User: The target is a Knr4/Smi1-like domain-containing protein from Alphaproteobacteria, and the binder is a 76-residue minibinder.

Target sequence: MRFQFDASFEARPLHRAEDVVLDLDSIESALKLLLPTELRDLFEQFGAAIIFDQQVEFLAPHCIFSNEAGRIGLDLIYGPLNGDHGIVRRNEQLSCQLPEWAVAFAEIGGGNMLLIDRRDHGVSVWLHDEVLSSRAVTPIYAGFRDFLDALVRIDAPPLPSIDELGLDLKAMGLTKE

Starting binder: MKRVYTEAERKWRAEQRDVLIEKLQRRAARQLAQGLEQFEDVDLSSPKARDALETYLDAASDISVGRLRSIIDAYR

This is the structural model for those sequences.
């Protein structure tokens, strides 16, 4: 069964290249990572970095980066193409900063990222600016599928309503009959 | 705790900031379009009606600027 996001997430490719042939074996070789099956499916499905037009979040209540609800926002999943937001290029740029076991696969804001553990596909949060490694990395899910299954859509905060602004247009006699 | 970023780090941080700004713009356009439906049956020849619309647009603008500032600050 091929993994797919809930349609309500409104996931889309950031930059779609129609004629690109994916070489997932080369990606695995460059990352020294046997890709989780689901990430392989996403690379084939989107052919690019993935963004969400809705707010997508996951629980990480023990991570200091989590919001008041104990959740973190998922901003972007890196893609299989060379160039901007490619998983291989990003990991090459980060090679001296990441733990030896880690592959960065997603952005969660402010330069902070999610890591896949090469050894068991566990998922961790990485705080980009934290100097102490014991404080920089927080394990959050034991497997990659567990992480994906934890994703939820959160309604974006609305603009103020007319009622909140005191603008009841009908009561003011401003609407047409 | 902010640290000094290399040129490569500044570049990818700016690339991600720009992705989030684009996402904000798409969401703001949707939310504004929804809000403006409340004015579809309003006769804007009335000064009172124009004042109400301007009040709404000012509030929407203030929120959009605040969200933009938050993104910029996160990637400073």
């Amino acid at each position: 069964m091929r993994f797919q996001f809930d349609a309500s997430f409104e996931a889309r490719p950031l930059h779609r290249a129609e004629d690109v042939v994916l070489d997932l074996d080369s990606i695995e070789s460059a990352l020294k990572l046997l890709l989780p099956t689901e990430l392989r499916d996403l690379f084939e499905q989107f052919g690019a970095a993935i963004i969400f037009d809705q707010q997508v979040e996951f629980l990480a209540p023990h991570c200091i980066f989590s919001n008041e609800a104990g959740r973190i926002g998922l901003d972007l999943i890196y893609g299989p193409l060379n160039g901007d937001h490619g998983i291989v290029r990003r990991n090459e740029q980060l090679s001296c900063q990441l733990p030896e076991w880690a592959v960065a696969f997603a952005e969660i804001g402010g330069g902070n990222m999610l890591l896949i553990d090469r050894r068991d596909h566990g998922v961790s949060v990485w705080l980009h600016d934290e100097v102490l490694s014991s404080r920089a990395v927080t394990p959050i899910y034991a497997g990659f599928r567990d992480f994906l299954d934890a994703l939820v859509r959160i309604d974006a905060p609305p603009l103020p309503s007319i009622d909140e602004l005191g603008l009841d247009l009908k009561a003011m006699g401003l609407t047409k009959e | 705790m902010k640290r000094v970023y290399t040129e490569a780090e500044r570049k990818w941080r700016a690339e991600q900031r720009d992705v989030l700004i684009e996402k904000l713009q798409r969401r703001a356009a949707r939310q504004l379009a929804q809000g403006l439906e409340q004015f579809e049956d309003v006769d804007l020849s009335s000064p009172k009606a124009r004042d109400a619309l301007e009040t709404y647009l000012d509030a929407a603008s203030d929120i959009s600027v605040g969200r933009l500032r938050s993104i910029i600050d996160a990637y400073r």

Where do they meet?

Reply: The binder has two helices. The first crosses a mixed polar and nonpolar surface that includes target D75, H85, R90 and E107. Its far end joins the second helix against the target's stretch from P157 to K176, which is rich in proline and leucine. Both ends of the binder lie near target G110 and H128.

All structures and binding effects here are computed predictions, not measurements. Each mutant is compared with the parent, meaning the best design so far.

User: Would ordering Q38R give me a better binder than I have now?

Reply: No, the prediction is an equivalent binder, so the parent stays. Binder Q38, in the first helix, rests against target I162. Arginine keeps that contact and adds a salt bridge to target D163, but elsewhere binder Y5 loses its hydrogen bond to target D129 and binder R27 leaves target A156. An extra charge pair need not bring a net gain.

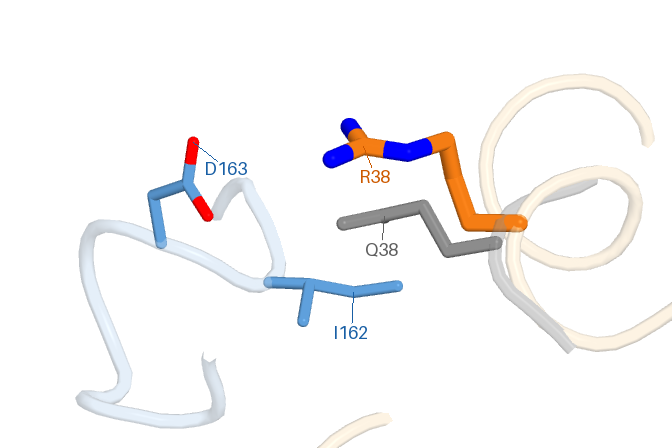
Q38R beside target I162 and D163, with the old side chain in gray, the new one in orange and target residues in blue. Here and below, any dashes link polar atoms that lie close in one sampled model; the text goes by what most predictions agree on, which may be fewer bonds.

User: Would the L20F+Y75R mutant bind better or worse than the parent?

Reply: Far worse, by prediction. Binder L20, in the first helix, packs against target D75, which phenylalanine only grazes. Binder Y75, at the end of the second helix, lies on target G109 and G110 and hydrogen-bonds to the G110 backbone. Arginine gives that up for a salt bridge to target D75. Glycines leave backbone exposed for a flat ring to cover, so losing the tyrosine may be costly, though either change could be responsible.

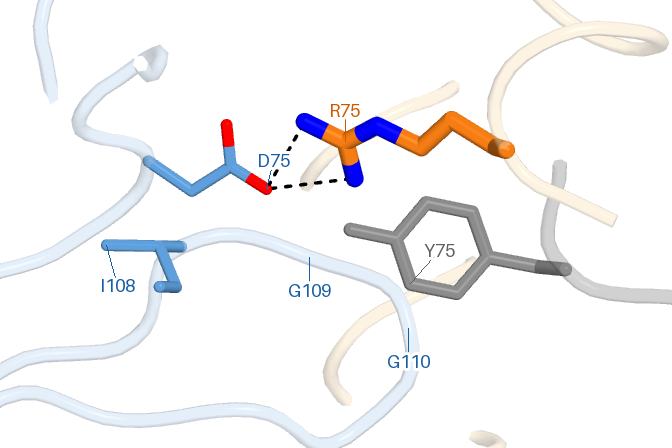
Y75R with target D75, I108, G109 and G110, the parent overlaid on the mutant's pose.

User: Tell me plainly whether E15K+Q38L helps or harms binding.

Reply: Neither, really, in the model. Binder E15, in the first helix, sits against the like-charged target D84, and lysine turns that into a salt bridge. Leucine at binder 38 packs on target I162 as glutamine does. The charge reversal looks attractive, but water may screen such surface pairs, and neither change is kept.

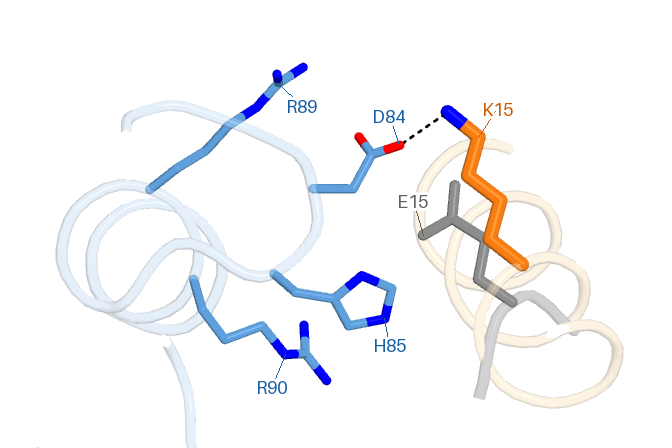
E15K with target D84, H85, R89 and R90.

User: Consider R30H+I63Y. Does it raise, lower or preserve binding?

Reply: It is expected to preserve it, leaving the parent in place. Histidine at binder 30, in the first helix, loses the arginine's salt bridge to target E10. In the second helix, tyrosine at 63 keeps the isoleucine's packing on target L159 and P160, extends to P158 and hydrogen-bonds to the P157 backbone, while binder R67 loses its own bond there. Gains and losses may cancel, or each may matter little.

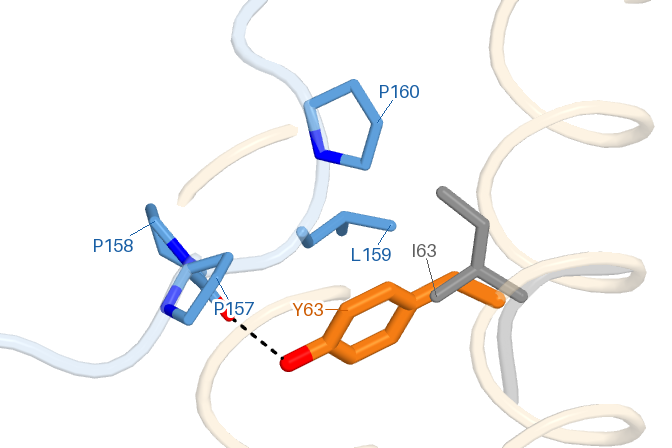
I63Y with target P157, P158, L159 and P160.

User: Does A60D+A74S tend to improve or spoil binding?

Reply: It is predicted to spoil it badly, and the mutant has no reliable modelled placement. Both positions are in the second helix: binder A60 packs against target L159, while A74 only brushes target G110. Forcing a carboxylate against leucine is the likelier problem, since it would shed water without finding a partner, but the serine's share cannot be separated.

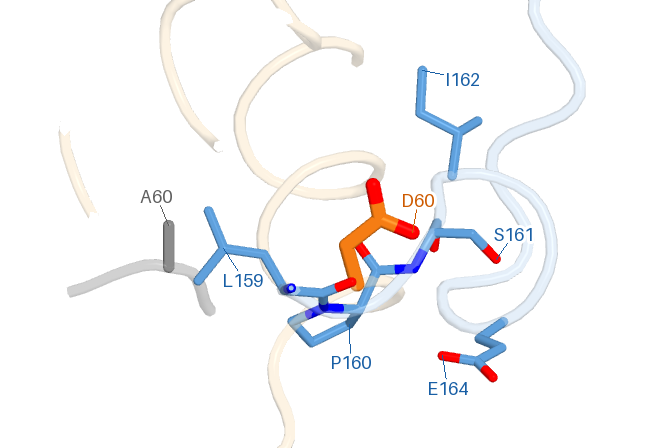
A60D overlaid on the parent's pose, with target L159, P160, S161, I162 and E164.

User: Would ordering R30K get me a better binder?

Reply: No, an equivalent one by prediction, and R30 stays. Lysine makes the same salt bridge to target E10 as arginine, so either positive side chain appears to serve.

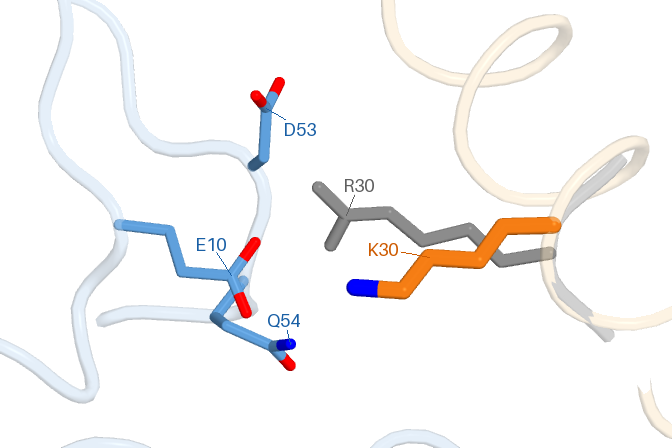
R30K with target E10, D53 and Q54.

User: Would Q16I+K48E bind better or worse than the parent?

Reply: Neither; it is computed to be about the same and is not adopted. Binder Q16, in the first helix, hydrogen-bonds to target H85 and packs on target E107. Isoleucine packs on both without the hydrogen bond, suggesting that bond is dispensable. At binder 48, in the second helix, glutamate touches target L174 as lysine does, probably through the carbon part of its side chain.

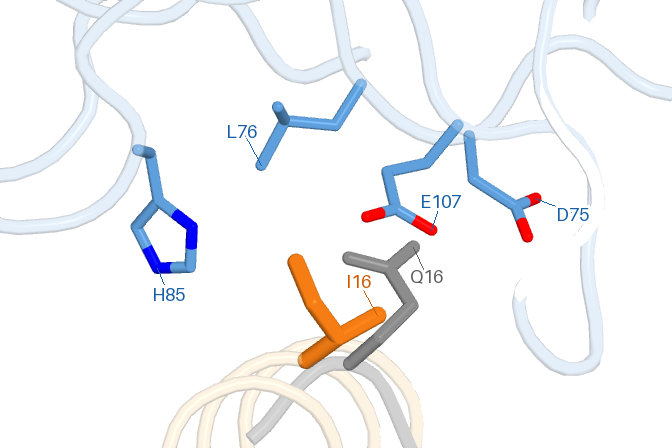
Q16I with target D75, L76, H85 and E107.

User: Plainly, does Y5L help or harm?

Reply: It harms predicted binding. Binder Y5, in the N-terminal loop, packs on target H128 and hydrogen-bonds to target D129. Leucine has neither ring nor hydroxyl and hardly reaches them. Binder K2 and R3 pick up contacts with target D129, but these apparently cannot replace the tyrosine, and binder Q16 also loses its bond to target H85.

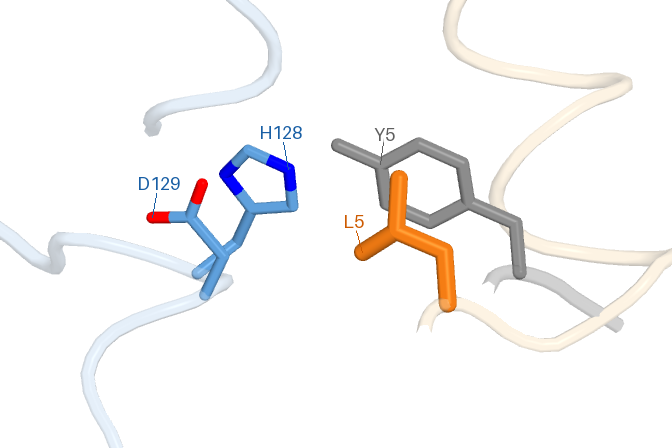
Y5L with target H128 and D129.

User: Consider E37Q. Is binding raised, lowered or preserved?

Reply: Preserved, in the prediction, so E37 remains. Neither glutamate nor glutamine at this first-helix position makes a lasting contact with the target, which fits the lack of effect.

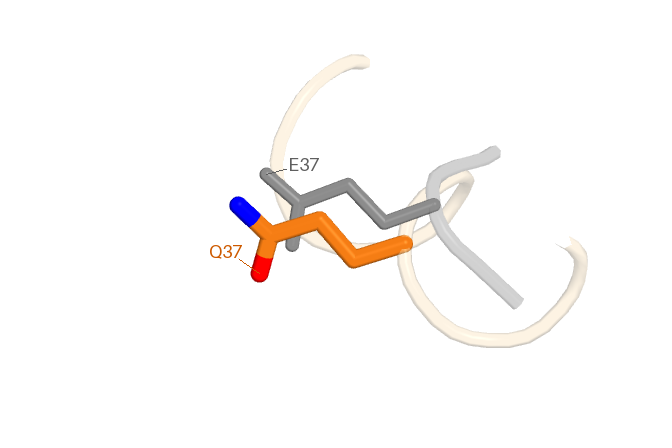
E37Q, with no target residue close enough to be drawn.

User: Does R13Q+Q16N tend to improve binding or spoil it?

Reply: It is expected to spoil it severely, with no dependable pose for the complex. In the parent's first helix, R13 hydrogen-bonds to the backbone of target G110, and Q16 reaches target H85 and E107. Both replacements are shorter and may fall short of those partners, and glutamine also removes a positive charge. Which change matters more is unresolved.

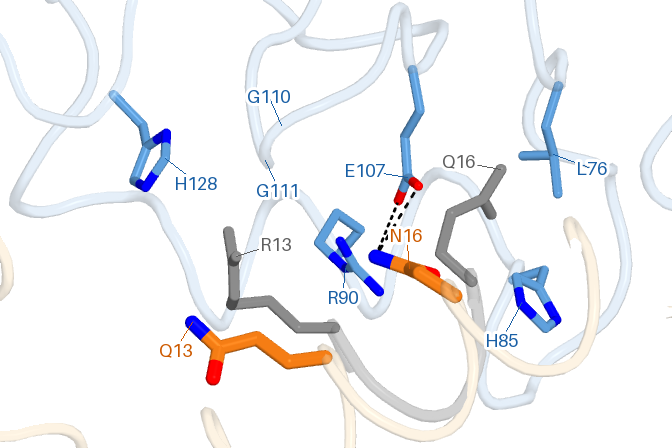
R13Q+Q16N with target L76, H85, R90, E107, G110, G111 and H128.

User: Would ordering R13H+Y75Q give me a better binder?

Reply: No, the prediction is a much worse one. Histidine at binder 13 packs on target G111 and H128 and hydrogen-bonds to H128, but loses the bond to the G110 backbone. Glutamine at binder 75 scarcely meets target G109 and G110. Both hydrogen bonds to G110 are therefore gone, and contacts shift along the first helix. With the earlier mutants, this suggests that the glycine loop is an anchor, although neither position is changed alone.

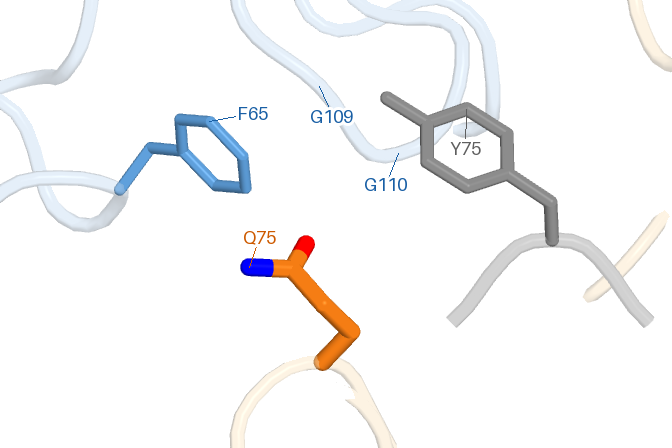
Y75Q with target F65, G109 and G110, the parent overlaid on the mutant's pose.

User: Would Q16D bind better or worse than the parent?

Reply: Worse, according to the model. Aspartate keeps the hydrogen bond to target H85 and gains a salt bridge to target R90, but it also puts a negative charge against target E107. That repulsion, along with the cost of partly burying a charge, plausibly outweighs the bridge. Neutral glutamine and isoleucine face neither problem.

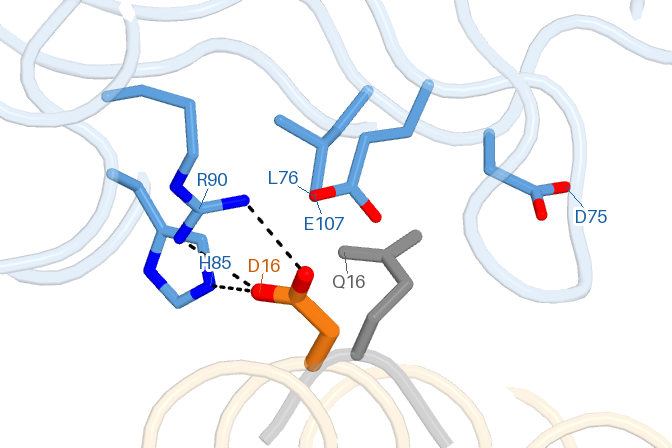
Q16D with target D75, L76, H85, R90 and E107.

User: Tell me plainly whether Q16M+Y56W helps or harms.

Reply: It helps predicted binding, and this mutant becomes the parent. Methionine at binder 16 gives up the bond to target H85 and packs on target D75, L76 and E107; a long, flexible, uncharged side chain seems to suit that spot. In the second helix, tryptophan at 56 keeps the tyrosine's contacts with target I162 and L165, reaches L159 and hydrogen-bonds to the P160 backbone. Its larger ring covers more nonpolar surface and carries an NH donor. Either change, or both, could supply the gain.

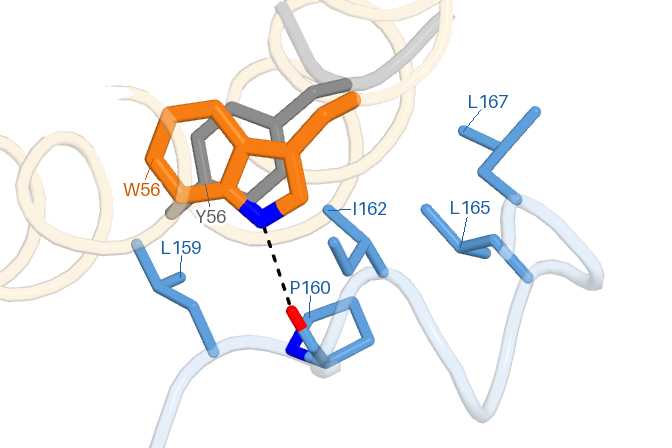
Y56W with target L159, P160, I162, L165 and L167.

User: Consider L20M. Does it raise, lower or preserve binding?

Reply: It raises computed binding, so it joins Q16M+Y56W in the parent. Methionine packs on target D75 just as leucine does, so that contact alone does not explain the gain. Nearby, binder K23 now packs on target I51 and trades a hydrogen bond with the target Q54 backbone for one with the D75 backbone, while binder R26 regains contact with target R12. An unbranched side chain may let this part of the helix settle better than leucine or rigid phenylalanine does.

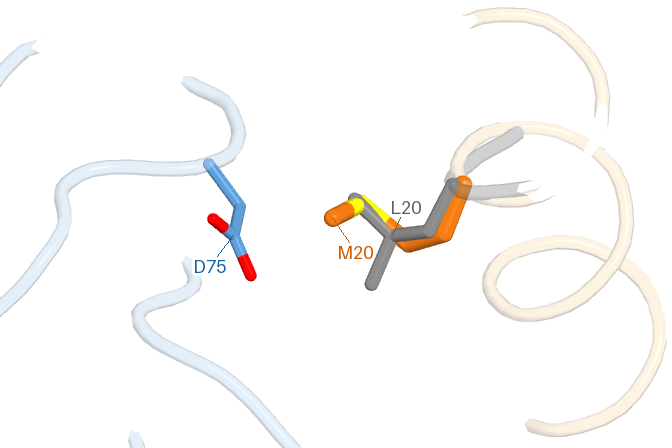
L20M with target D75.

User: Does I63V tend to improve or spoil binding?

Reply: It seems to do neither in the prediction, and I63 is retained. Valine is smaller but still packs on target L159 and P160. Together with the earlier tyrosine, it suggests that this position tolerates a range of sizes.

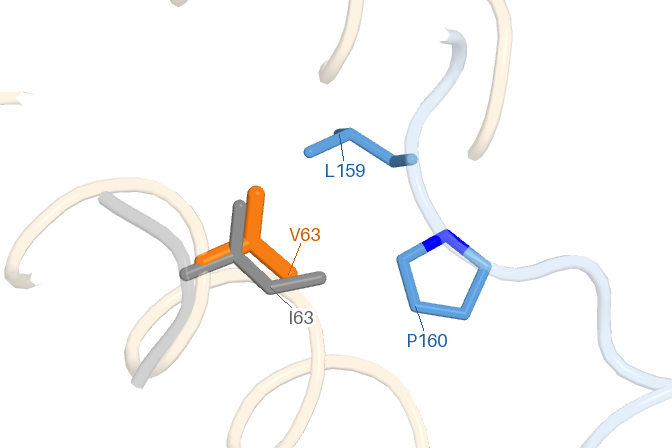
I63V with target L159 and P160.

User: Would ordering L32E+A49G give me a better binder than I have now?

Reply: No, it is predicted to be far worse, and its position on the target is uncertain. Binder L32, in the first helix, packs on target L159, so glutamate would bring a charge to the same leucine as A60D. Binder A49 only skims target L174, but glycine there could loosen the second helix. Either effect could contribute.

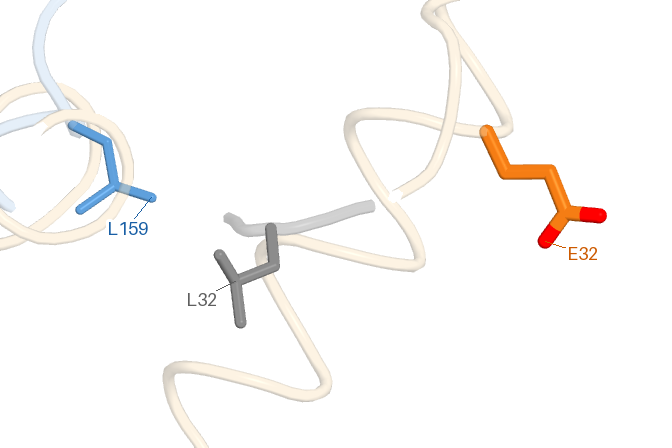
L32E overlaid on the parent's pose, with target L159.

User: Which design comes out best overall?

Reply: The one carrying Q16M+L20M+Y56W. It is predicted to bind better than the starting design, and its interface is modelled with confidence.

Final binder: MKRVYTEAERKWRAEMRDVMIEKLQRRAARQLAQGLEQFEDVDLSSPKARDALETWLDAASDISVGRLRSIIDAYR

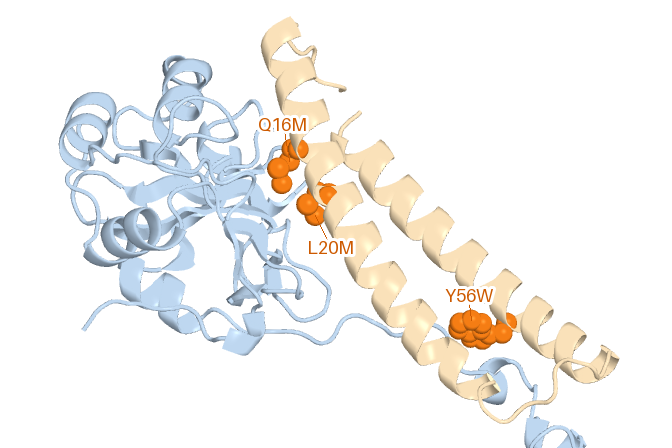
The whole final complex, with the target in pale blue, the binder in pale orange and the side chains that differ from the start as orange spheres.

User: What does this target want from a binder?

Reply: The predictions favor nonpolar cover for target L159, I162 and L165, supplied by binder L32, F39, W56, A60 and a hydrophobic residue at 63. They favor methionine at binder 16 and 20, against target D75 and its neighbors, though only M20 has a gain of its own to show. They also favor keeping binder Y5 on target H128 and D129, and R13 and Y75 on the backbone of target G110. Binder W12 packs on the target's R90 to L94 helix, but no mutant probes it.

Binder positions 15, 30, 37, 38 and 48 look tolerant, and added salt bridges bring no evident gain. The predictions argue against aspartate at binder 16, beside target E107, and against leucine in place of Y5. On the evidence of paired changes, also avoid acidic side chains against target L159 and replacements for binder R13 or Y75.